The target is N-(5'-phosphoribosyl)anthranilate isomerase from Anaerovibrio, an enzyme of tryptophan biosynthesis, and the binder is a 115-residue nanobody.

Target sequence: MARVKICGIRDMEAARAARSADFMGFIMSDRFRRYCPPDIVKHICSTVQGPRKVGVFVDQPINEVNEIAEYCGFDMVQLHGHESVEYAEKIERTIIKAFRYGEDFSLEGAEAYPAEYILIDSYSKATVGGSGISFKWREAASTIKQLKKPYIIAGGISAETLQEAIKIFDPYGIDASGSMEIEGRKSPELIRKFLSAAGKKVVET

Starting nanobody: QVQLVESGGALVQPGGSLRLSCAASGFLFRDYVVRWYRQAPGKEREWVAGMFPLGILKSYEDSVKGRFTISRDDARNTVYLQMNSLKPEDTAVYYCNVYIGGEYWGQGTQVTVSS

The site combines helical residues of the target (P38, D39, I40, N63, E64, E67, I68, Y71) with loop residues (D30, R31, Y35, P37, Q60, P61). Numbering runs sequentially along each chain and follows no antibody scheme.

Every structure and outcome here is a computer prediction, untested by experiment. Each candidate is built on the working design, the best so far, and compared with it.

## Candidate 1: R35S

The nanobody's R35, in CDR1, forms salt bridges with target D30 and E64 but also sits near the like-charged R31. What does R35S do?

Prediction: Computed binding drops sharply, and no reliable pose emerges. Serine is too short and lacks the charge to replace the bridges, which probably outweigh any repulsion from R31.

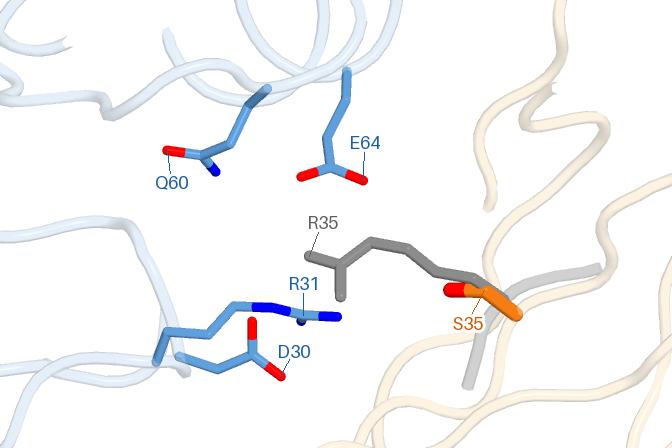
R35S laid onto the earlier pose near target D30, R31, Q60 and E64, with the old side chain gray, the new one orange and the target blue. Dashes in these pictures mark polar contacts in a single prediction; the text goes by what most predictions agree on, which may be fewer bonds.

## Candidate 2: V33K+E103Y

How does V33K+E103Y, changing CDR1 and CDR3 together, fare?

Prediction: It ranks far lower, and the model cannot place it confidently. V33 packs against target D30, while E103 pairs with target R31. Lysine may crowd the first spot and tyrosine gives up the second's charge, but their effects cannot be separated.

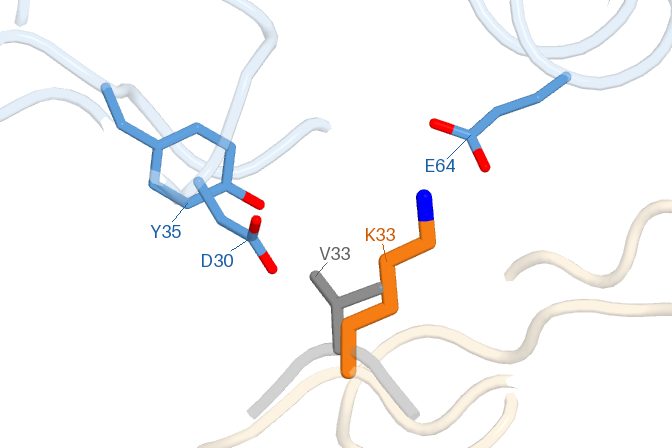
V33K beside target D30, Y35 and E64.

## Candidate 3: S59G+Y99P

What happens with S59G in CDR2 plus Y99P in CDR3?

Prediction: The modelled interaction gets much weaker, leaving no dependable pose. S59 rests on target E67 and Y99 on target R31. Both substitutions remove contact surface and alter backbone flexibility, so either could be responsible.

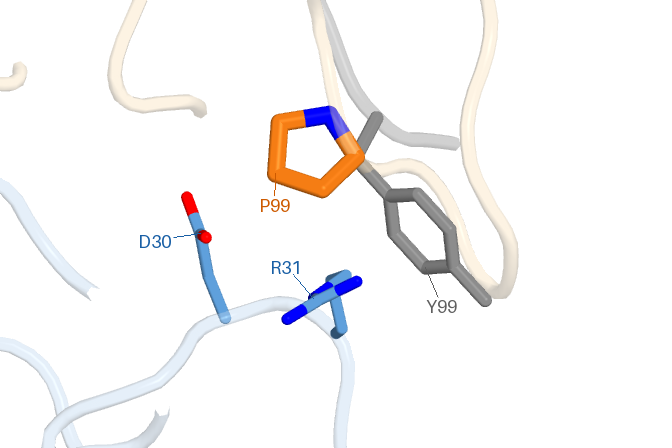
Y99P beside target D30 and R31.

## Candidate 4: D31L

The nanobody's D31, in CDR1, has no steady contact with the target. Does D31L matter?

Prediction: Computed binding goes up, and this becomes the working design. Leucine makes no steady contact either, but the interface shifts. Binder V33 gains packing on target Y35, P53 on P37, and K65 forms a salt bridge with E67, while L57 and S59 stop packing on E67. The effect looks indirect, perhaps through loop shape or the removal of a negative charge facing an acidic site.

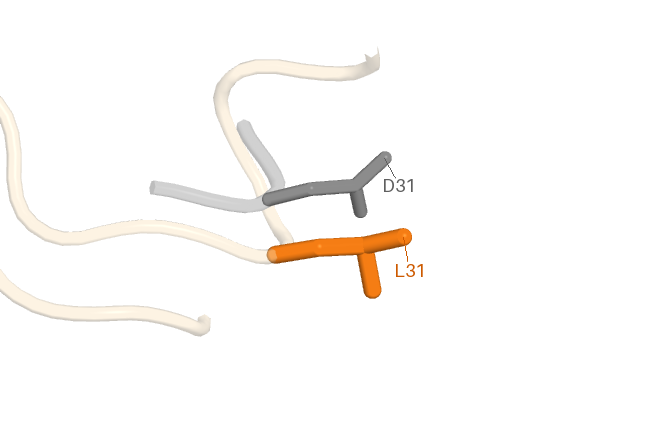
D31L, with no target residue near enough to draw.

## Candidate 5: F52G+K58H

What comes of F52G+K58H, both in CDR2?

Prediction: This pair ranks lower. F52 lies against target P38, E64 and I68, and glycine keeps none of those contacts. Position 58 only grazes E67 as either lysine or histidine. S59 regains E67, but V33 loses target Y35. The missing ring is the likelier cause, though it is not tested alone.

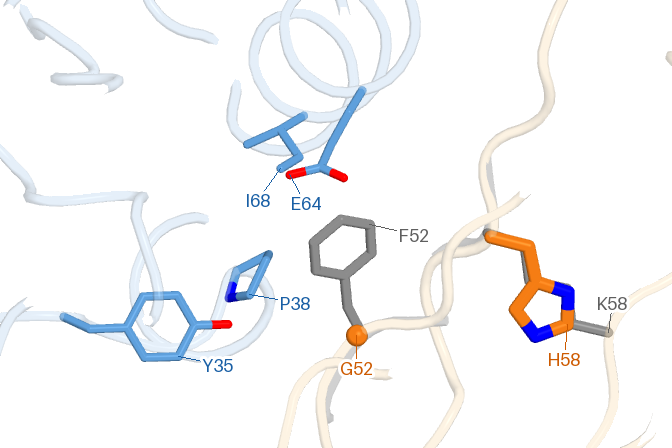
F52G+K58H, with target Y35, P38, E64 and I68.

## Candidate 6: R35Y+Y99R

R35Y+Y99R swaps an arginine and a tyrosine between CDR1 and CDR3. What is the result?

Prediction: The swap is predicted to diminish binding greatly, and no convincing pose remains. Tyrosine cannot form salt bridges with target D30 and E64, and the new arginine replaces a ring that lay on the positive R31. Both changes could hurt.

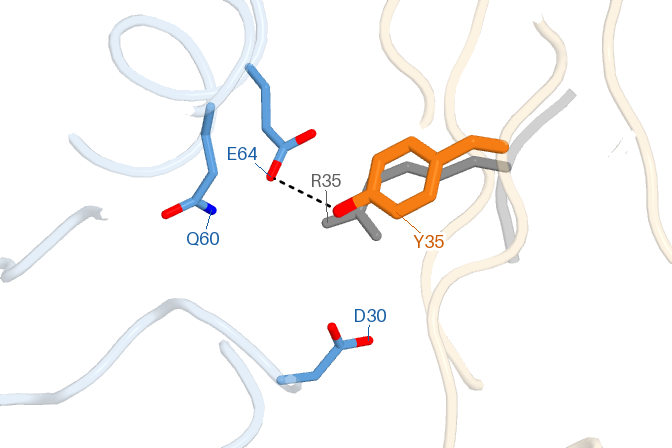
R35Y near target D30, Q60 and E64.

## Candidate 7: R35D

What does reversing a charge with R35D do?

Prediction: The candidate is far inferior by the score, with no trustworthy pose. Where arginine bridges target D30 and E64, aspartate would present a negative charge that both are likely to repel.

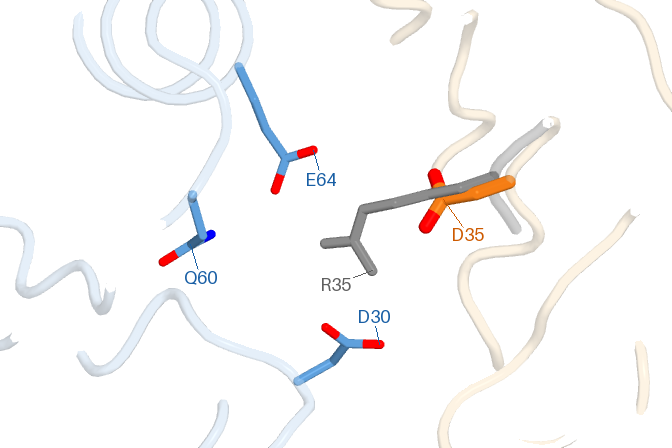
R35D laid onto the earlier pose, with target D30, Q60 and E64.

## Candidate 8: L54Q+S59K

In CDR2, L54 brushes target D39, and S59 lightly touches N63, E64 and E67. How does L54Q+S59K compare?

Prediction: Computed binding falls steeply, and the complex has no settled arrangement. Lysine near two glutamates looks attractive but may not fit, and glutamine removes a hydrophobic side chain. The light original contacts do not explain so large a loss.

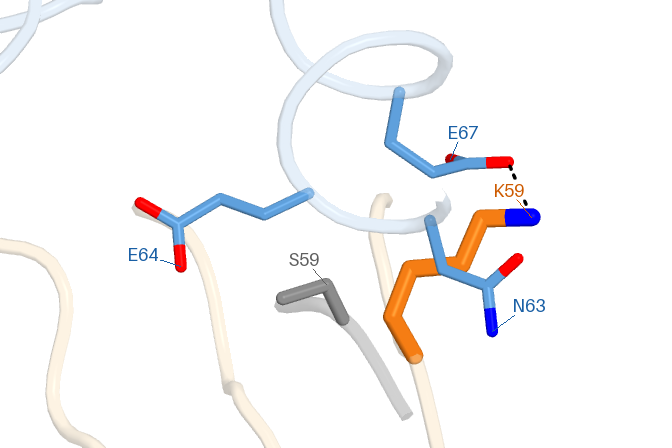
S59K near target N63, E64 and E67.

## Candidate 9: V33Y+E103Y

What about two new tyrosines, V33Y+E103Y?

Prediction: The design ranks much lower. Y33 keeps valine's contact with target D30, loses Y35, and both packs on and hydrogen-bonds to E64. Y103 trades the salt bridge with target R31 for packing and a hydrogen bond. Meanwhile, binder R35 loses its bridge to E64 and P53 leaves P37. The new contacts apparently fail to repay the lost ones.

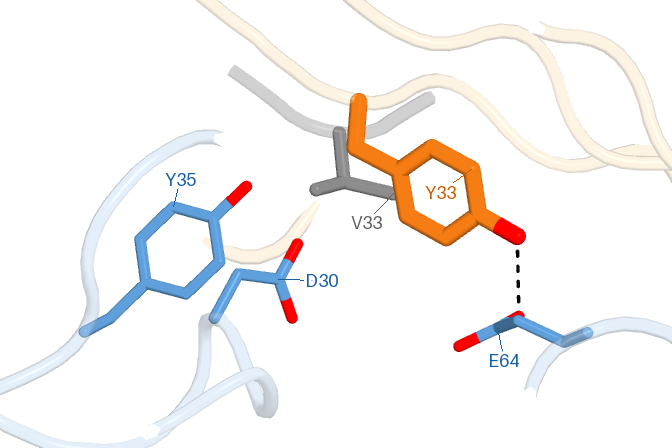
V33Y among target D30, Y35 and E64.

## Candidate 10: F52K+S59K

F52K+S59K puts two lysines near the target's acidic helix. How does it do?

Prediction: The modelled interaction is far weaker, and the pose becomes uncertain. The ring that covered target P38, E64 and I68 is gone, and a long charged chain replaces the lightly touching S59. Opposite charge alone seems insufficient here, although neither lysine can be singled out.

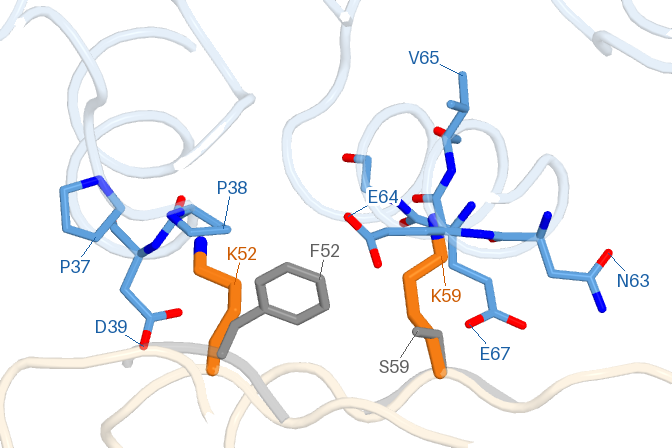
F52K+S59K laid onto the earlier pose, with target P37, P38, D39, N63, E64, V65, E67 and I68.

## Candidate 11: I56D+G101E

What follows from adding two acids, I56D in CDR2 and G101E in CDR3?

Prediction: The pair is predicted to boost binding, and both substitutions join the working design. I56 only skims target D39, and aspartate has no steady contact there. Position 101 has none before or after. Binder S59 picks up packing on E67, but the contacts do little to explain the gain or assign it to either change.

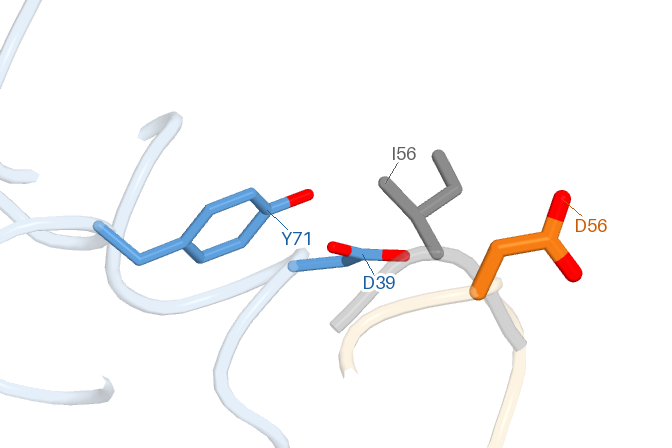
I56D, with target D39 and Y71.

## Candidate 12: V33Y

How does V33Y behave on its own?

Prediction: Computed binding goes down. Valine's packing on target D30 gives way to packing and a hydrogen bond with E64. Binder Y99 gains D30, but R35 and F52 both lose their hold on E64, and P53 loses P37. The larger ring appears to win E64 by displacing its existing partners.

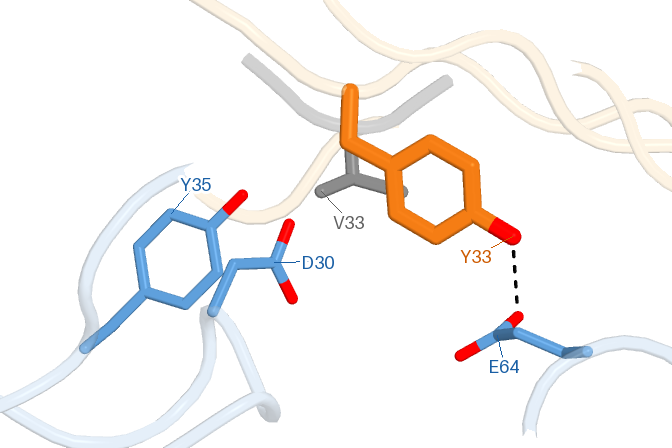
V33Y beside target D30, Y35 and E64.

## Candidate 13: F52Y

F52Y adds a hydroxyl to a CDR2 ring. What does that do?

Prediction: The modelled interaction gets stronger, and F52Y is carried forward. Tyrosine retains phenylalanine's packing on target P38, E64 and I68 and adds a hydrogen bond to E64. Unlike Y33, it reaches this glutamate without costing another contact, which plausibly explains the gain.

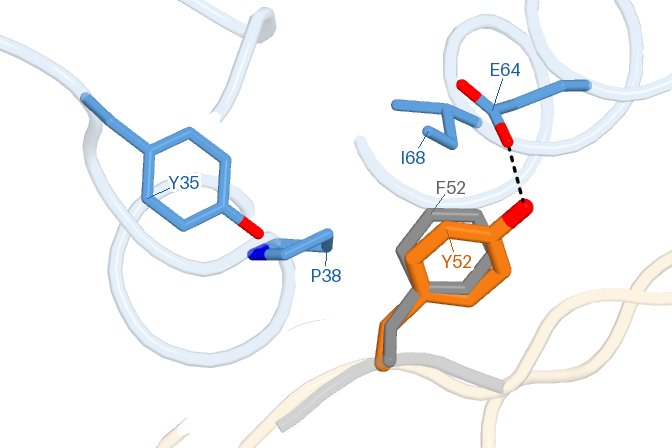
F52Y among target Y35, P38, E64 and I68.

## Candidate 14: R35D

How does R35D fare in the updated working design?

Prediction: It again ranks far lower, with no credible pose. Aspartate might suit the nearby target R31, but it forfeits the salt bridges to D30 and E64. The intervening substitutions do not appear to compensate.

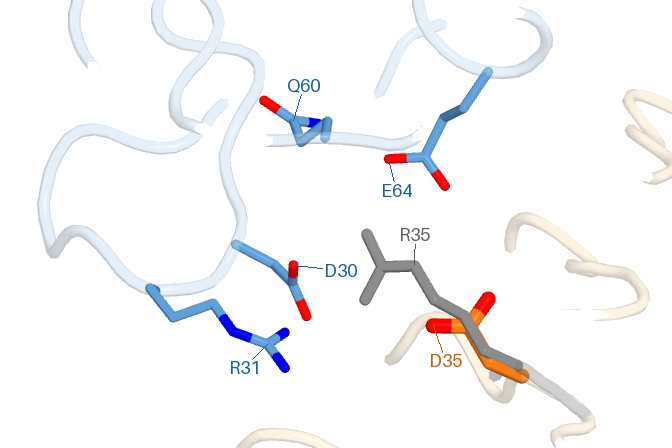
R35D laid onto the earlier pose, with target D30, R31, Q60 and E64.

## Candidate 15: Y52H

What happens with the smaller polar ring of Y52H?

Prediction: Histidine is inferior by the score. It still lies against target P38, E64 and I68, but the hydrogen bond to E64 disappears. Its shorter reach is a likely reason.

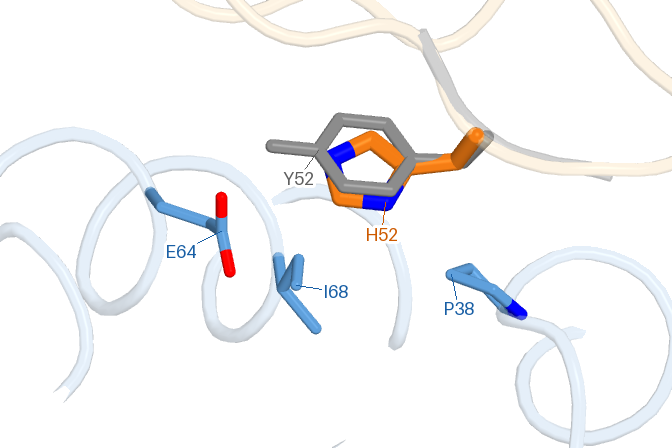
Y52H with target P38, E64 and I68.

## Candidate 16: L57W

L57, in CDR2, nestles against target P38, I68 and Y71. What is the effect of L57W?

Prediction: Computed binding goes down by a wide margin. Tryptophan keeps I68 and Y71 but exchanges P38 for E67, and binder S59 gains a hydrogen bond to E67. Elsewhere V33 loses target Y35, P53 loses P37 and L54 loses I40. The bulky ring may lever the nanobody away from these hydrophobic contacts.

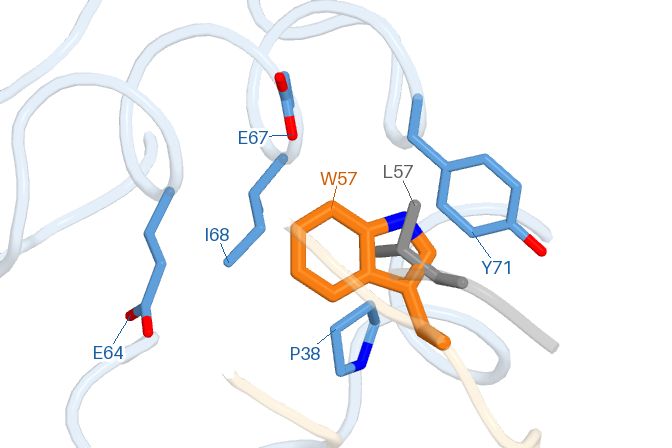
L57W near target P38, E64, E67, I68 and Y71.

## Candidate 17: G55N+Y99M

How does G55N in CDR2 combine with Y99M in CDR3?

Prediction: Together they are predicted to diminish binding severely. Asparagine packs on target D39, which glycine hardly reaches, and methionine keeps tyrosine's contacts with D30 and R31. However, binder E103 loses its salt bridge to R31, V33 loses Y35 and L54 loses I40. Either substitution could be shifting the loops.

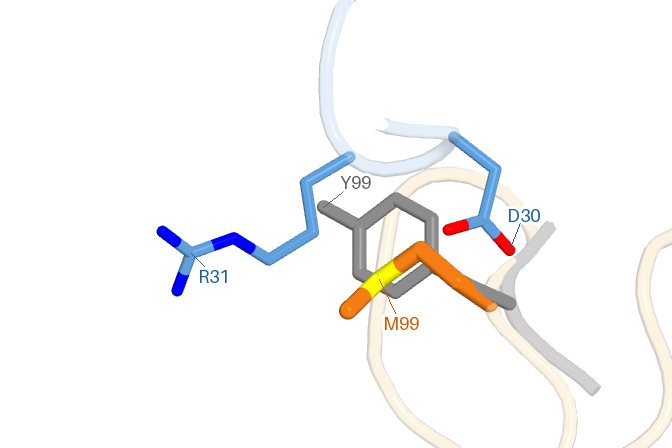
Y99M beside target D30 and R31.

## The resulting design

The best design is candidate 13, which carries D31L+F52Y+I56D+G101E. It ranks far above the starting nanobody, and its interface is predicted with confidence.

Final sequence: QVQLVESGGALVQPGGSLRLSCAASGFLFRLYVVRWYRQAPGKEREWVAGMYPLGDLKSYEDSVKGRFTISRDDARNTVYLQMNSLKPEDTAVYYCNVYIEGEYWGQGTQVTVSS

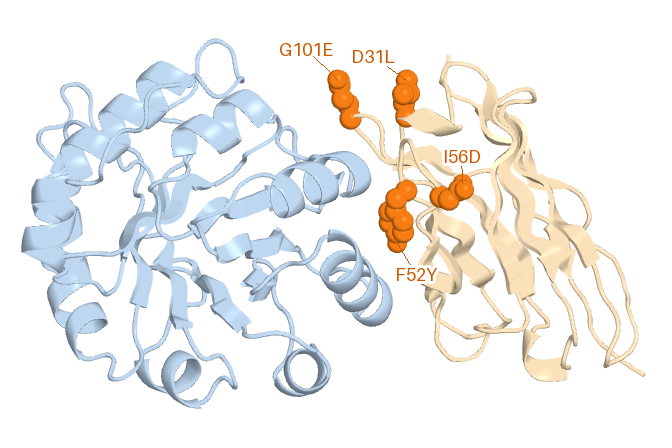
The whole final complex, with the target pale blue, the nanobody pale orange and the changed side chains as orange spheres.

## What this target wants

The predictions favor arginine at binder position 35, bridging target D30 and E64. Every candidate that replaces it loses a reliable pose. At position 52 they favor tyrosine, which covers P38 and I68 while hydrogen-bonding to E64. Phenylalanine and histidine both rank below it.

Around these, modest hydrophobic side chains fit the modelled surface: V33 on target D30 and Y35, P53 on Y35 and P37, L54 on P37 and I40, and L57 on P38, I68 and Y71. In CDR3, Y99 packs on D30 and R31, and E103 pairs with R31. These two, like L54 and the small S59 against E67, are changed only in pairs, so their individual worth is less certain. Framework W47, Y60 and D62 all meet target N63, with W47 also on P61, but none is varied.

The predictions disfavor large rings at 33 and 57, and every pair that adds a lysine toward the acidic patch ranks far lower. A new contact seems to help when it leaves its neighbors intact. Positions without steady contact also deserve attention, since D31L and I56D+G101E both raise computed binding.